Substitutions in a minibinder against a DUF3168 domain-containing protein

Our target is a DUF3168 domain-containing protein from Pseudomonadota.

Target sequence: MSAERSFHAALLAGLRAGLGAQVNAIVQGPSATAAAPYVELGELLAGDWSTKDAAGRELRSLVLIRDGSDVPDRAQALGDAAEAALSSLGPALGDWRLVSLVLIRRRLVRERPGWLVLLEHRARLLAG

Starting binder: SESRAEIAWELQFLFRLLFRHFRGNREETERIMRELVKDDPEAQEIFAEFLRFIDANGGEQYLQ

Structure prediction before any mutation:
Amino acid sequence: MSAERSFHAALLAGLRAGLGAQVNAIVQGPSATAAAPYVELGELLAGDWSTKDAAGRELRSLVLIRDGSDVPDRAQALGDAAEAALSSLGPALGDWRLVSLVLIRRRLVRERPGWLVLLEHRARLLAG
Amino acid sequence: SESRAEIAWELQFLFRLLFRHFRGNREETERIMRELVKDDPEAQEIFAEFLRFIDANGGEQYLQ
């Protein structure tokens, strides 16, 4: 299985384990029908990160958390839970080893109505 | 402190992630990006330059 598919499966499983009881849905891509609070998982962007000794991939991921409250508190708490869930991934992801997972950016965005928390992470994986 | 080039690269990368997430919806992608940079005038300027660059270089085809 590719690094992208292995990481995506682990990311989805981690979000389900960490947030599944707190959100109405965790969906892939945008949703017009999910009830807040819910999570949208973005598609990965990938690049080569090979070393001399191993095939490697660098992945950038996007997690969007949506909540409908007038105040951002629940969206922010869900953001905290998502960061915690992602910090627990790996290191073994099937045929791949998660070498690092770094939060690149977390932002709170005002929606009308509600709030969105955006999480951008960078993952680096090596085969083996 | 990031250089201007580093800021530009990161904004472009985030734009591509969002653009892919929203299935090529440029208007929604731009709306989110504007909120993300609303408190940072330098980032706003760099983002505006990126949008002009896209328009000069094939529009949304450049992002495929």

Every structure and outcome here is a computed prediction, and none has been checked by experiment.

1. With Arg20Lys, the binder is predicted to be on par with the starting design, our incumbent. On the binder's first helix, arginine forms a salt bridge with target Glu43 and rests against target Leu45. Lysine keeps the bridge and trades Leu45 for a hydrogen bond to the target's Leu44 backbone, apparently an even exchange.

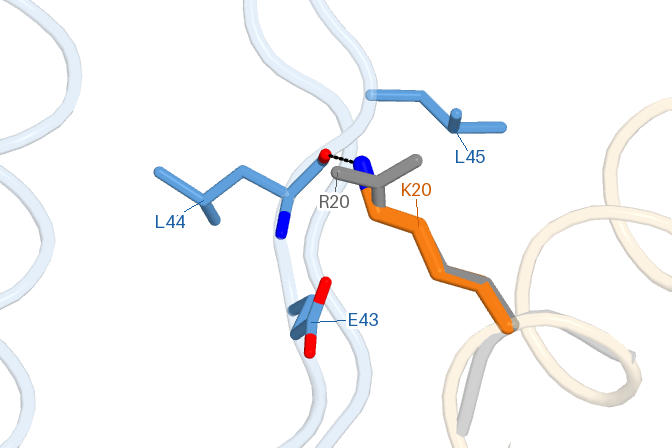
Arg20Lys beside target Glu43, Leu44 and Leu45, with the old side chain gray, the new one orange and target residues blue. Each close-up shows one of several predicted models, with close polar atoms joined by dashes; the description keeps to bonds found in a majority of the models.

2. Given Arg20Lys and Phe22Arg together, the binder is expected to bind much worse. Phe22 lies against target Pro30, whereas arginine only grazes target Leu116, and Lys20 now scarcely reaches target Glu43. Since Arg20Lys alone is harmless, suspicion falls on Arg22, whose long, positive side chain may disturb the neighboring contacts.

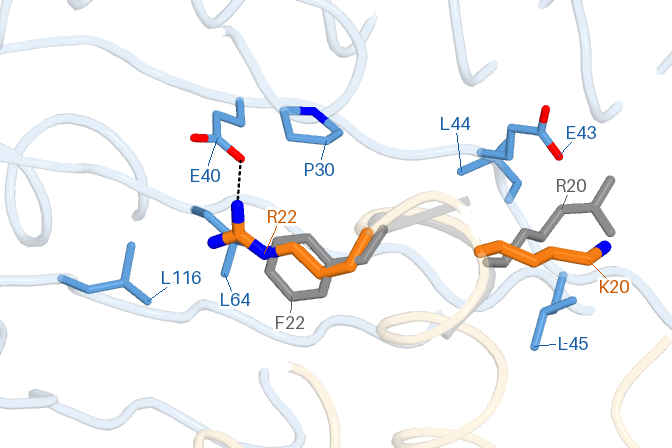
Arg20Lys and Phe22Arg, with target residues including Pro30, Glu43 and Leu116.

3. Glu35Arg brings a predicted gain in affinity. On the second helix, both side chains touch target Val109, but arginine adds a hydrogen bond to the target's Arg110 backbone. Removing a negative charge near target Glu111 may also help. This design becomes the incumbent.

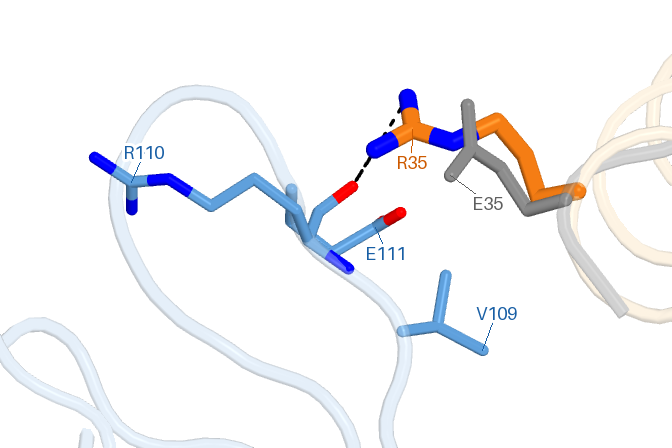
Glu35Arg with target Val109, Arg110 and Glu111.

4. Leu17Phe is a predicted impairment. Leucine, on the first helix, nestles among target Leu45, Arg60, Leu62 and Glu120. Phenylalanine keeps only Leu62, reaching instead to target Gly42 and Leu64. The binder shifts and its Leu14 and Leu18 lose contacts, suggesting that the ring is too bulky here.

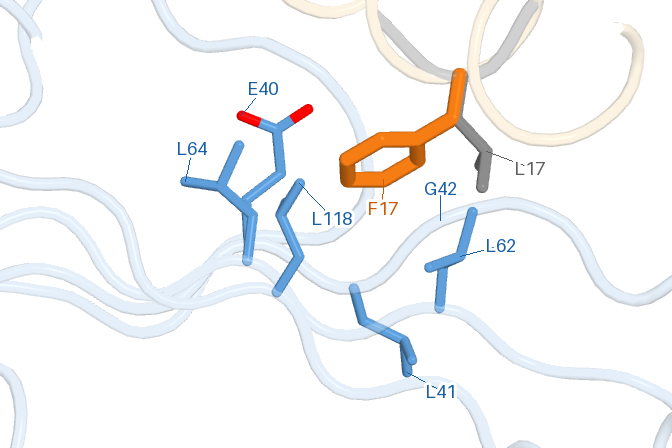
Leu17Phe near target Gly42, Leu62 and Leu64, with the old binder laid onto the new pose.

5. With Arg20Ile and Arg35Ala, the binder is modelled as level with the incumbent. Isoleucine touches target Glu43 and Leu45 without a salt bridge, and alanine keeps target Val109 without the backbone hydrogen bond. Neither polar link seems essential, although one substitution could be masking the other. We keep both arginines.

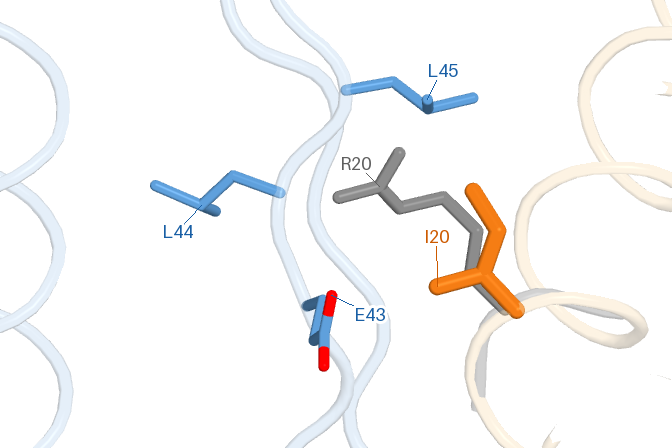
Arg20Ile with target Glu43, Leu44 and Leu45.

6. If the binder receives Trp9Ala and Arg20Lys, it is predicted to bind better. Trp9, on the first helix, only brushes target Arg60, and alanine makes no lasting contact. Lys20 again pairs with target Glu43 and bonds to the Leu44 backbone, while binder Leu17 gains target Ser61. Shedding an underused ring may let the helix settle, but Trp9Ala is never tried alone, so the credit stays with the pair. Both enter the incumbent.

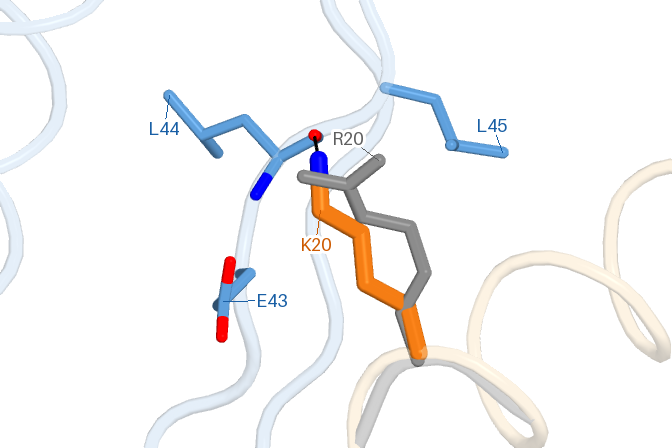
Arg20Lys with target Glu43, Leu44 and Leu45.

7. Phe22Asp gives no predicted change in affinity, and we leave it behind. Aspartate gives up target Pro30 and finds no steady partner, so that contact looks dispensable. The earlier trouble with arginine therefore probably reflects its length or positive charge more than the missing ring.

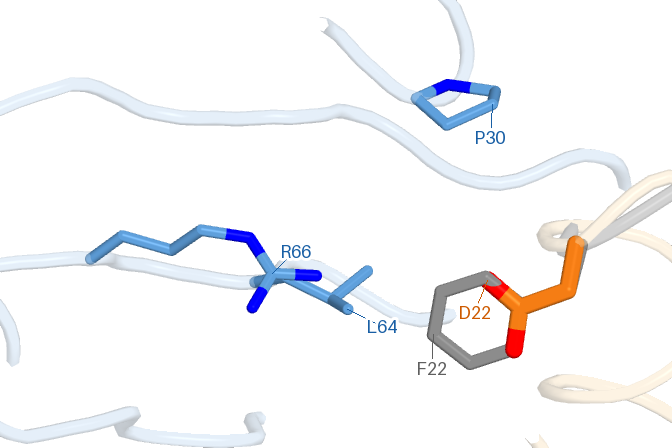
Phe22Asp with target Pro30, Leu64 and Arg66.

8. Leu11Gln is expected to be a wash. Either side chain, on the first helix, only skims target Arg105, so there seems little to gain or lose by making it polar. The incumbent stands.

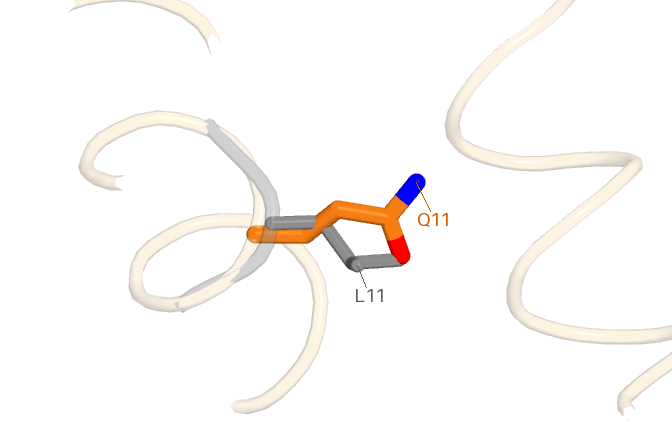
Leu11Gln, with no target residue close enough to be drawn.

9. With Glu10Lys and Leu14Ala, the binder is predicted to be far looser than the incumbent. On the first helix, Glu10 forms a salt bridge with target Arg105, and Leu14 leans on target Arg105 and Leu118. The new design has no reliable placement, so we cannot read its contacts. Charge repulsion and lost hydrophobic bulk are both plausible causes, and we cannot separate them.

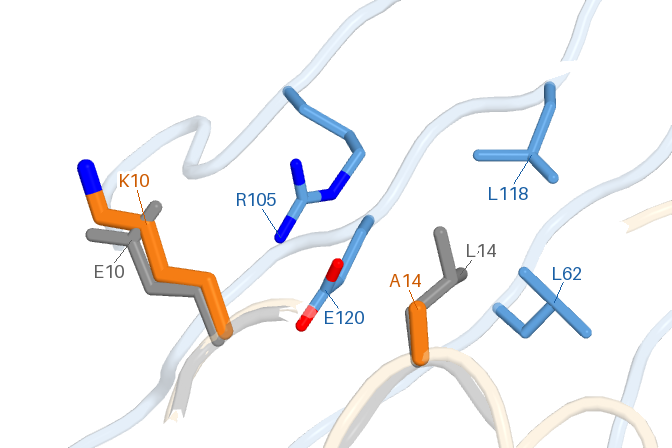
Glu10Lys and Leu14Ala laid onto the earlier design's pose, with target Leu62, Arg105, Leu118 and Glu120.

10. Give the binder His21Tyr, and it is expected to bind much worse. Histidine, late in the first helix, fits among target Gly29, Pro30, Glu40, Gly42, Leu62 and Leu64, hydrogen bonding to Glu40. Tyrosine keeps that bond and adds one to target Arg66, but loses Gly42 and Leu62, while binder Lys20 loses its backbone bond. The larger ring presumably sits poorly in this niche, despite the extra hydrogen bond.

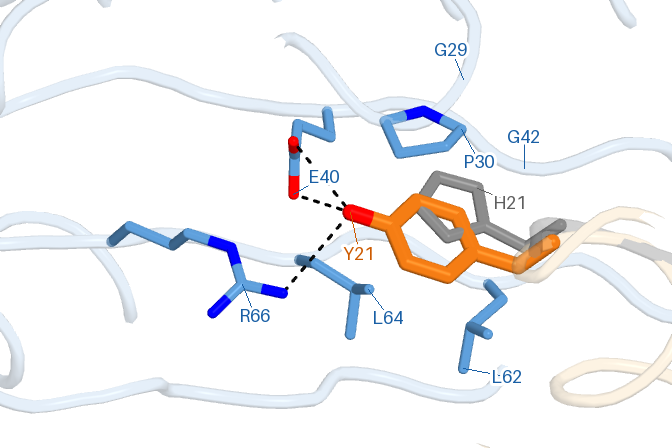
His21Tyr among target residues including Pro30, Glu40, Gly42, Leu62 and Arg66.

11. For Leu36Val, the prediction is a gain in affinity. Leucine, on the second helix, touches target Arg107 and Val109, and valine keeps only Arg107. Elsewhere, binder Leu14 moves from target Arg105 to Leu62 and Arg107, and binder Glu2 gains a salt bridge with Arg105, though a few other contacts lapse. The smaller side chain may let its neighbors seat better. This is our new incumbent.

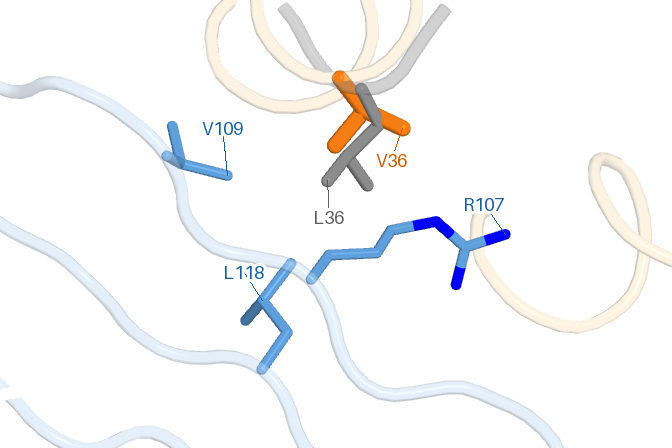
Leu36Val with target Arg107, Val109 and Leu118.

12. Arg31Tyr is predicted to make no difference. Arginine, on the second helix, forms a salt bridge with target Glu111, which tyrosine hardly reaches. Binder Arg35 loses its own bridge to Glu111 too, so these pairings appear to contribute little. Arg31 stays.

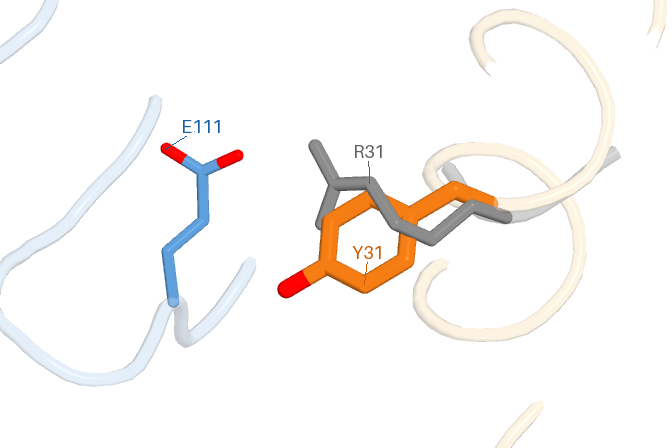
Arg31Tyr with target Glu111.

13. With Arg31Glu, the binder is computed to be comparable to the incumbent. Glutamate loses target Glu111 and makes no stable contact, and binder Arg35 loses its backbone hydrogen bond. Even reversed charge is tolerated, perhaps because the side chain can turn toward solvent. Again we keep Arg31.

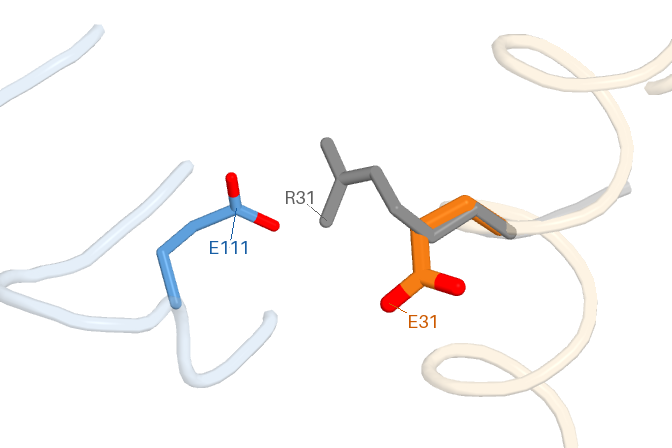
Arg31Glu with target Glu111.

14. If we introduce Phe13Glu, the binder is expected to bind no differently. Phenylalanine, on the first helix, lies against target Arg60, and glutamate forms a salt bridge with it instead. Arginine offers both a surface for packing and a charge, which may explain why either partner serves. Phe13 remains.

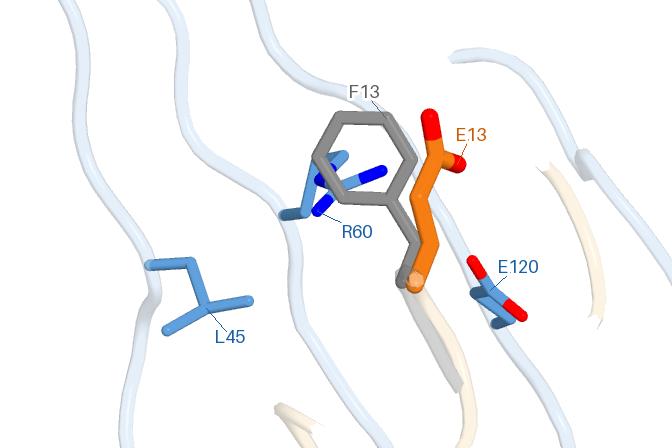
Phe13Glu with target Leu45, Arg60 and Glu120.

15. Arg16Glu leaves predicted affinity about where it is. Both side chains touch target Leu45 from the first helix, presumably through their carbon stems, so the charge at the tip seems unimportant. The incumbent is unchanged.

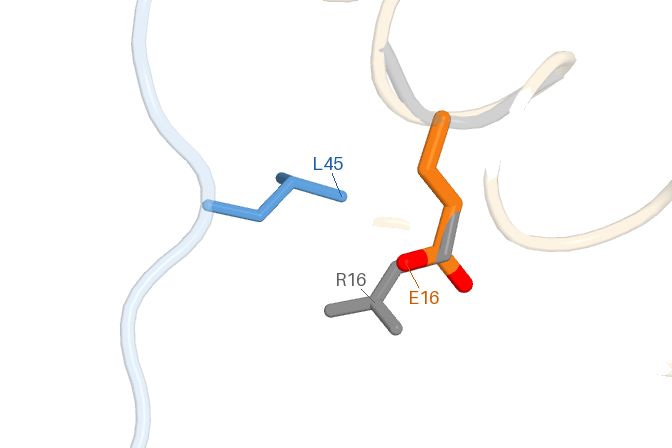
Arg16Glu with target Leu45.

16. Glu2Asp is a predicted draw. Glutamate, in the loop at the binder's N-terminus, forms a salt bridge with target Arg105, which the shorter aspartate only just reaches. A bridge from a potentially mobile tail may be worth little. We retain Glu2.

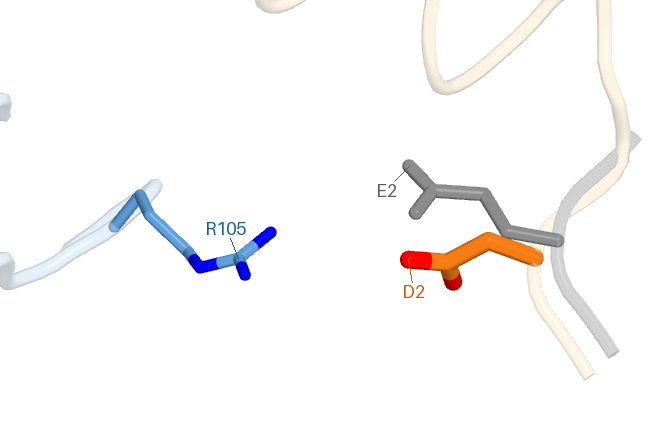
Glu2Asp with target Arg105.

17. With Leu17Gln, the binder is predicted to be far looser than the incumbent. Leucine contacts target Leu45, Arg60, Ser61, Leu62 and Glu120. Glutamine keeps only Leu62, touches target Gly42 and hydrogen bonds to the target's Glu43 backbone. Binder Glu10 also comes close to the like charge of target Glu120. Taken with phenylalanine, this suggests that the site needs both leucine's shape and its nonpolar character.

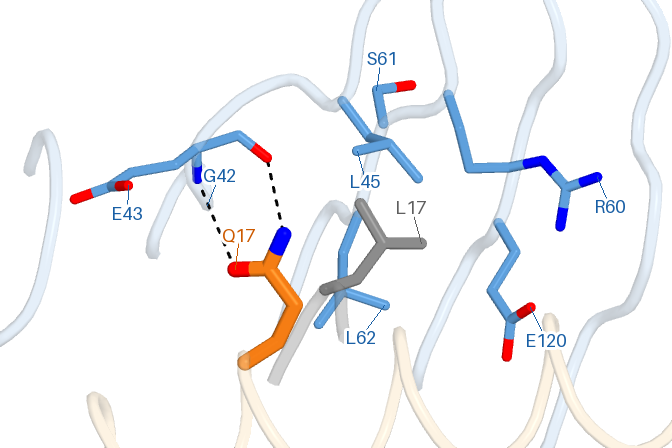
Leu17Gln among target residues including Glu43, Leu45, Arg60, Leu62 and Glu120.

The best design overall is design 11, carrying Trp9Ala, Arg20Lys, Glu35Arg and Leu36Val. It is predicted to bind far better than the starting design, with a confidently modelled interface.

Final binder: SESRAEIAAELQFLFRLLFKHFRGNREETERIMRRVVKDDPEAQEIFAEFLRFIDANGGEQYLQ

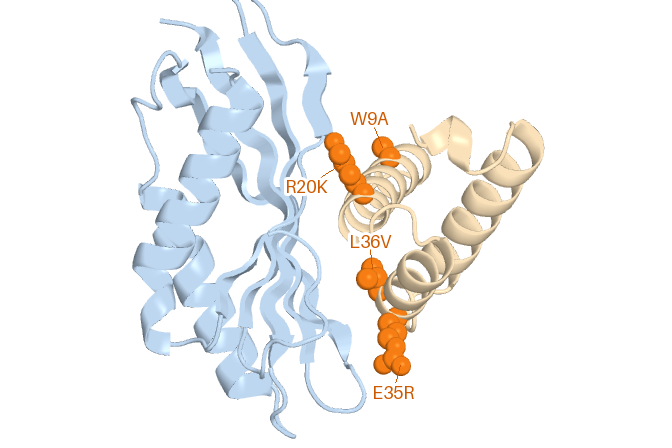
The final complex, with the target pale blue, the binder pale orange and the side chains that differ from the start as orange spheres.

So what does this target want? The predictions favor a first helix fitted closely against its strands. Binder position 17 prefers leucine, beside target Leu45 and Leu62, and position 21 prefers histidine, between target Pro30 and Leu64 and bonded to Glu40. They also favor keeping acidic Glu10, by target Arg105 and Arg107, together with hydrophobic Leu14, by target Leu62 and Leu118, although these two are tested only as a pair.

On the second helix, the predictions favor the smaller valine at 36 and arginine over glutamate at 35. Alanine at 9 with lysine at 20 also helps, while positions 2, 11, 13, 16 and 31 tolerate the substitutions tried. What they discourage is an aromatic ring or a polar amide at 17, tyrosine at 21, arginine at 22, and lysine at 10 combined with alanine at 14. At the center of this interface, a close fit appears to matter more than an added hydrogen bond.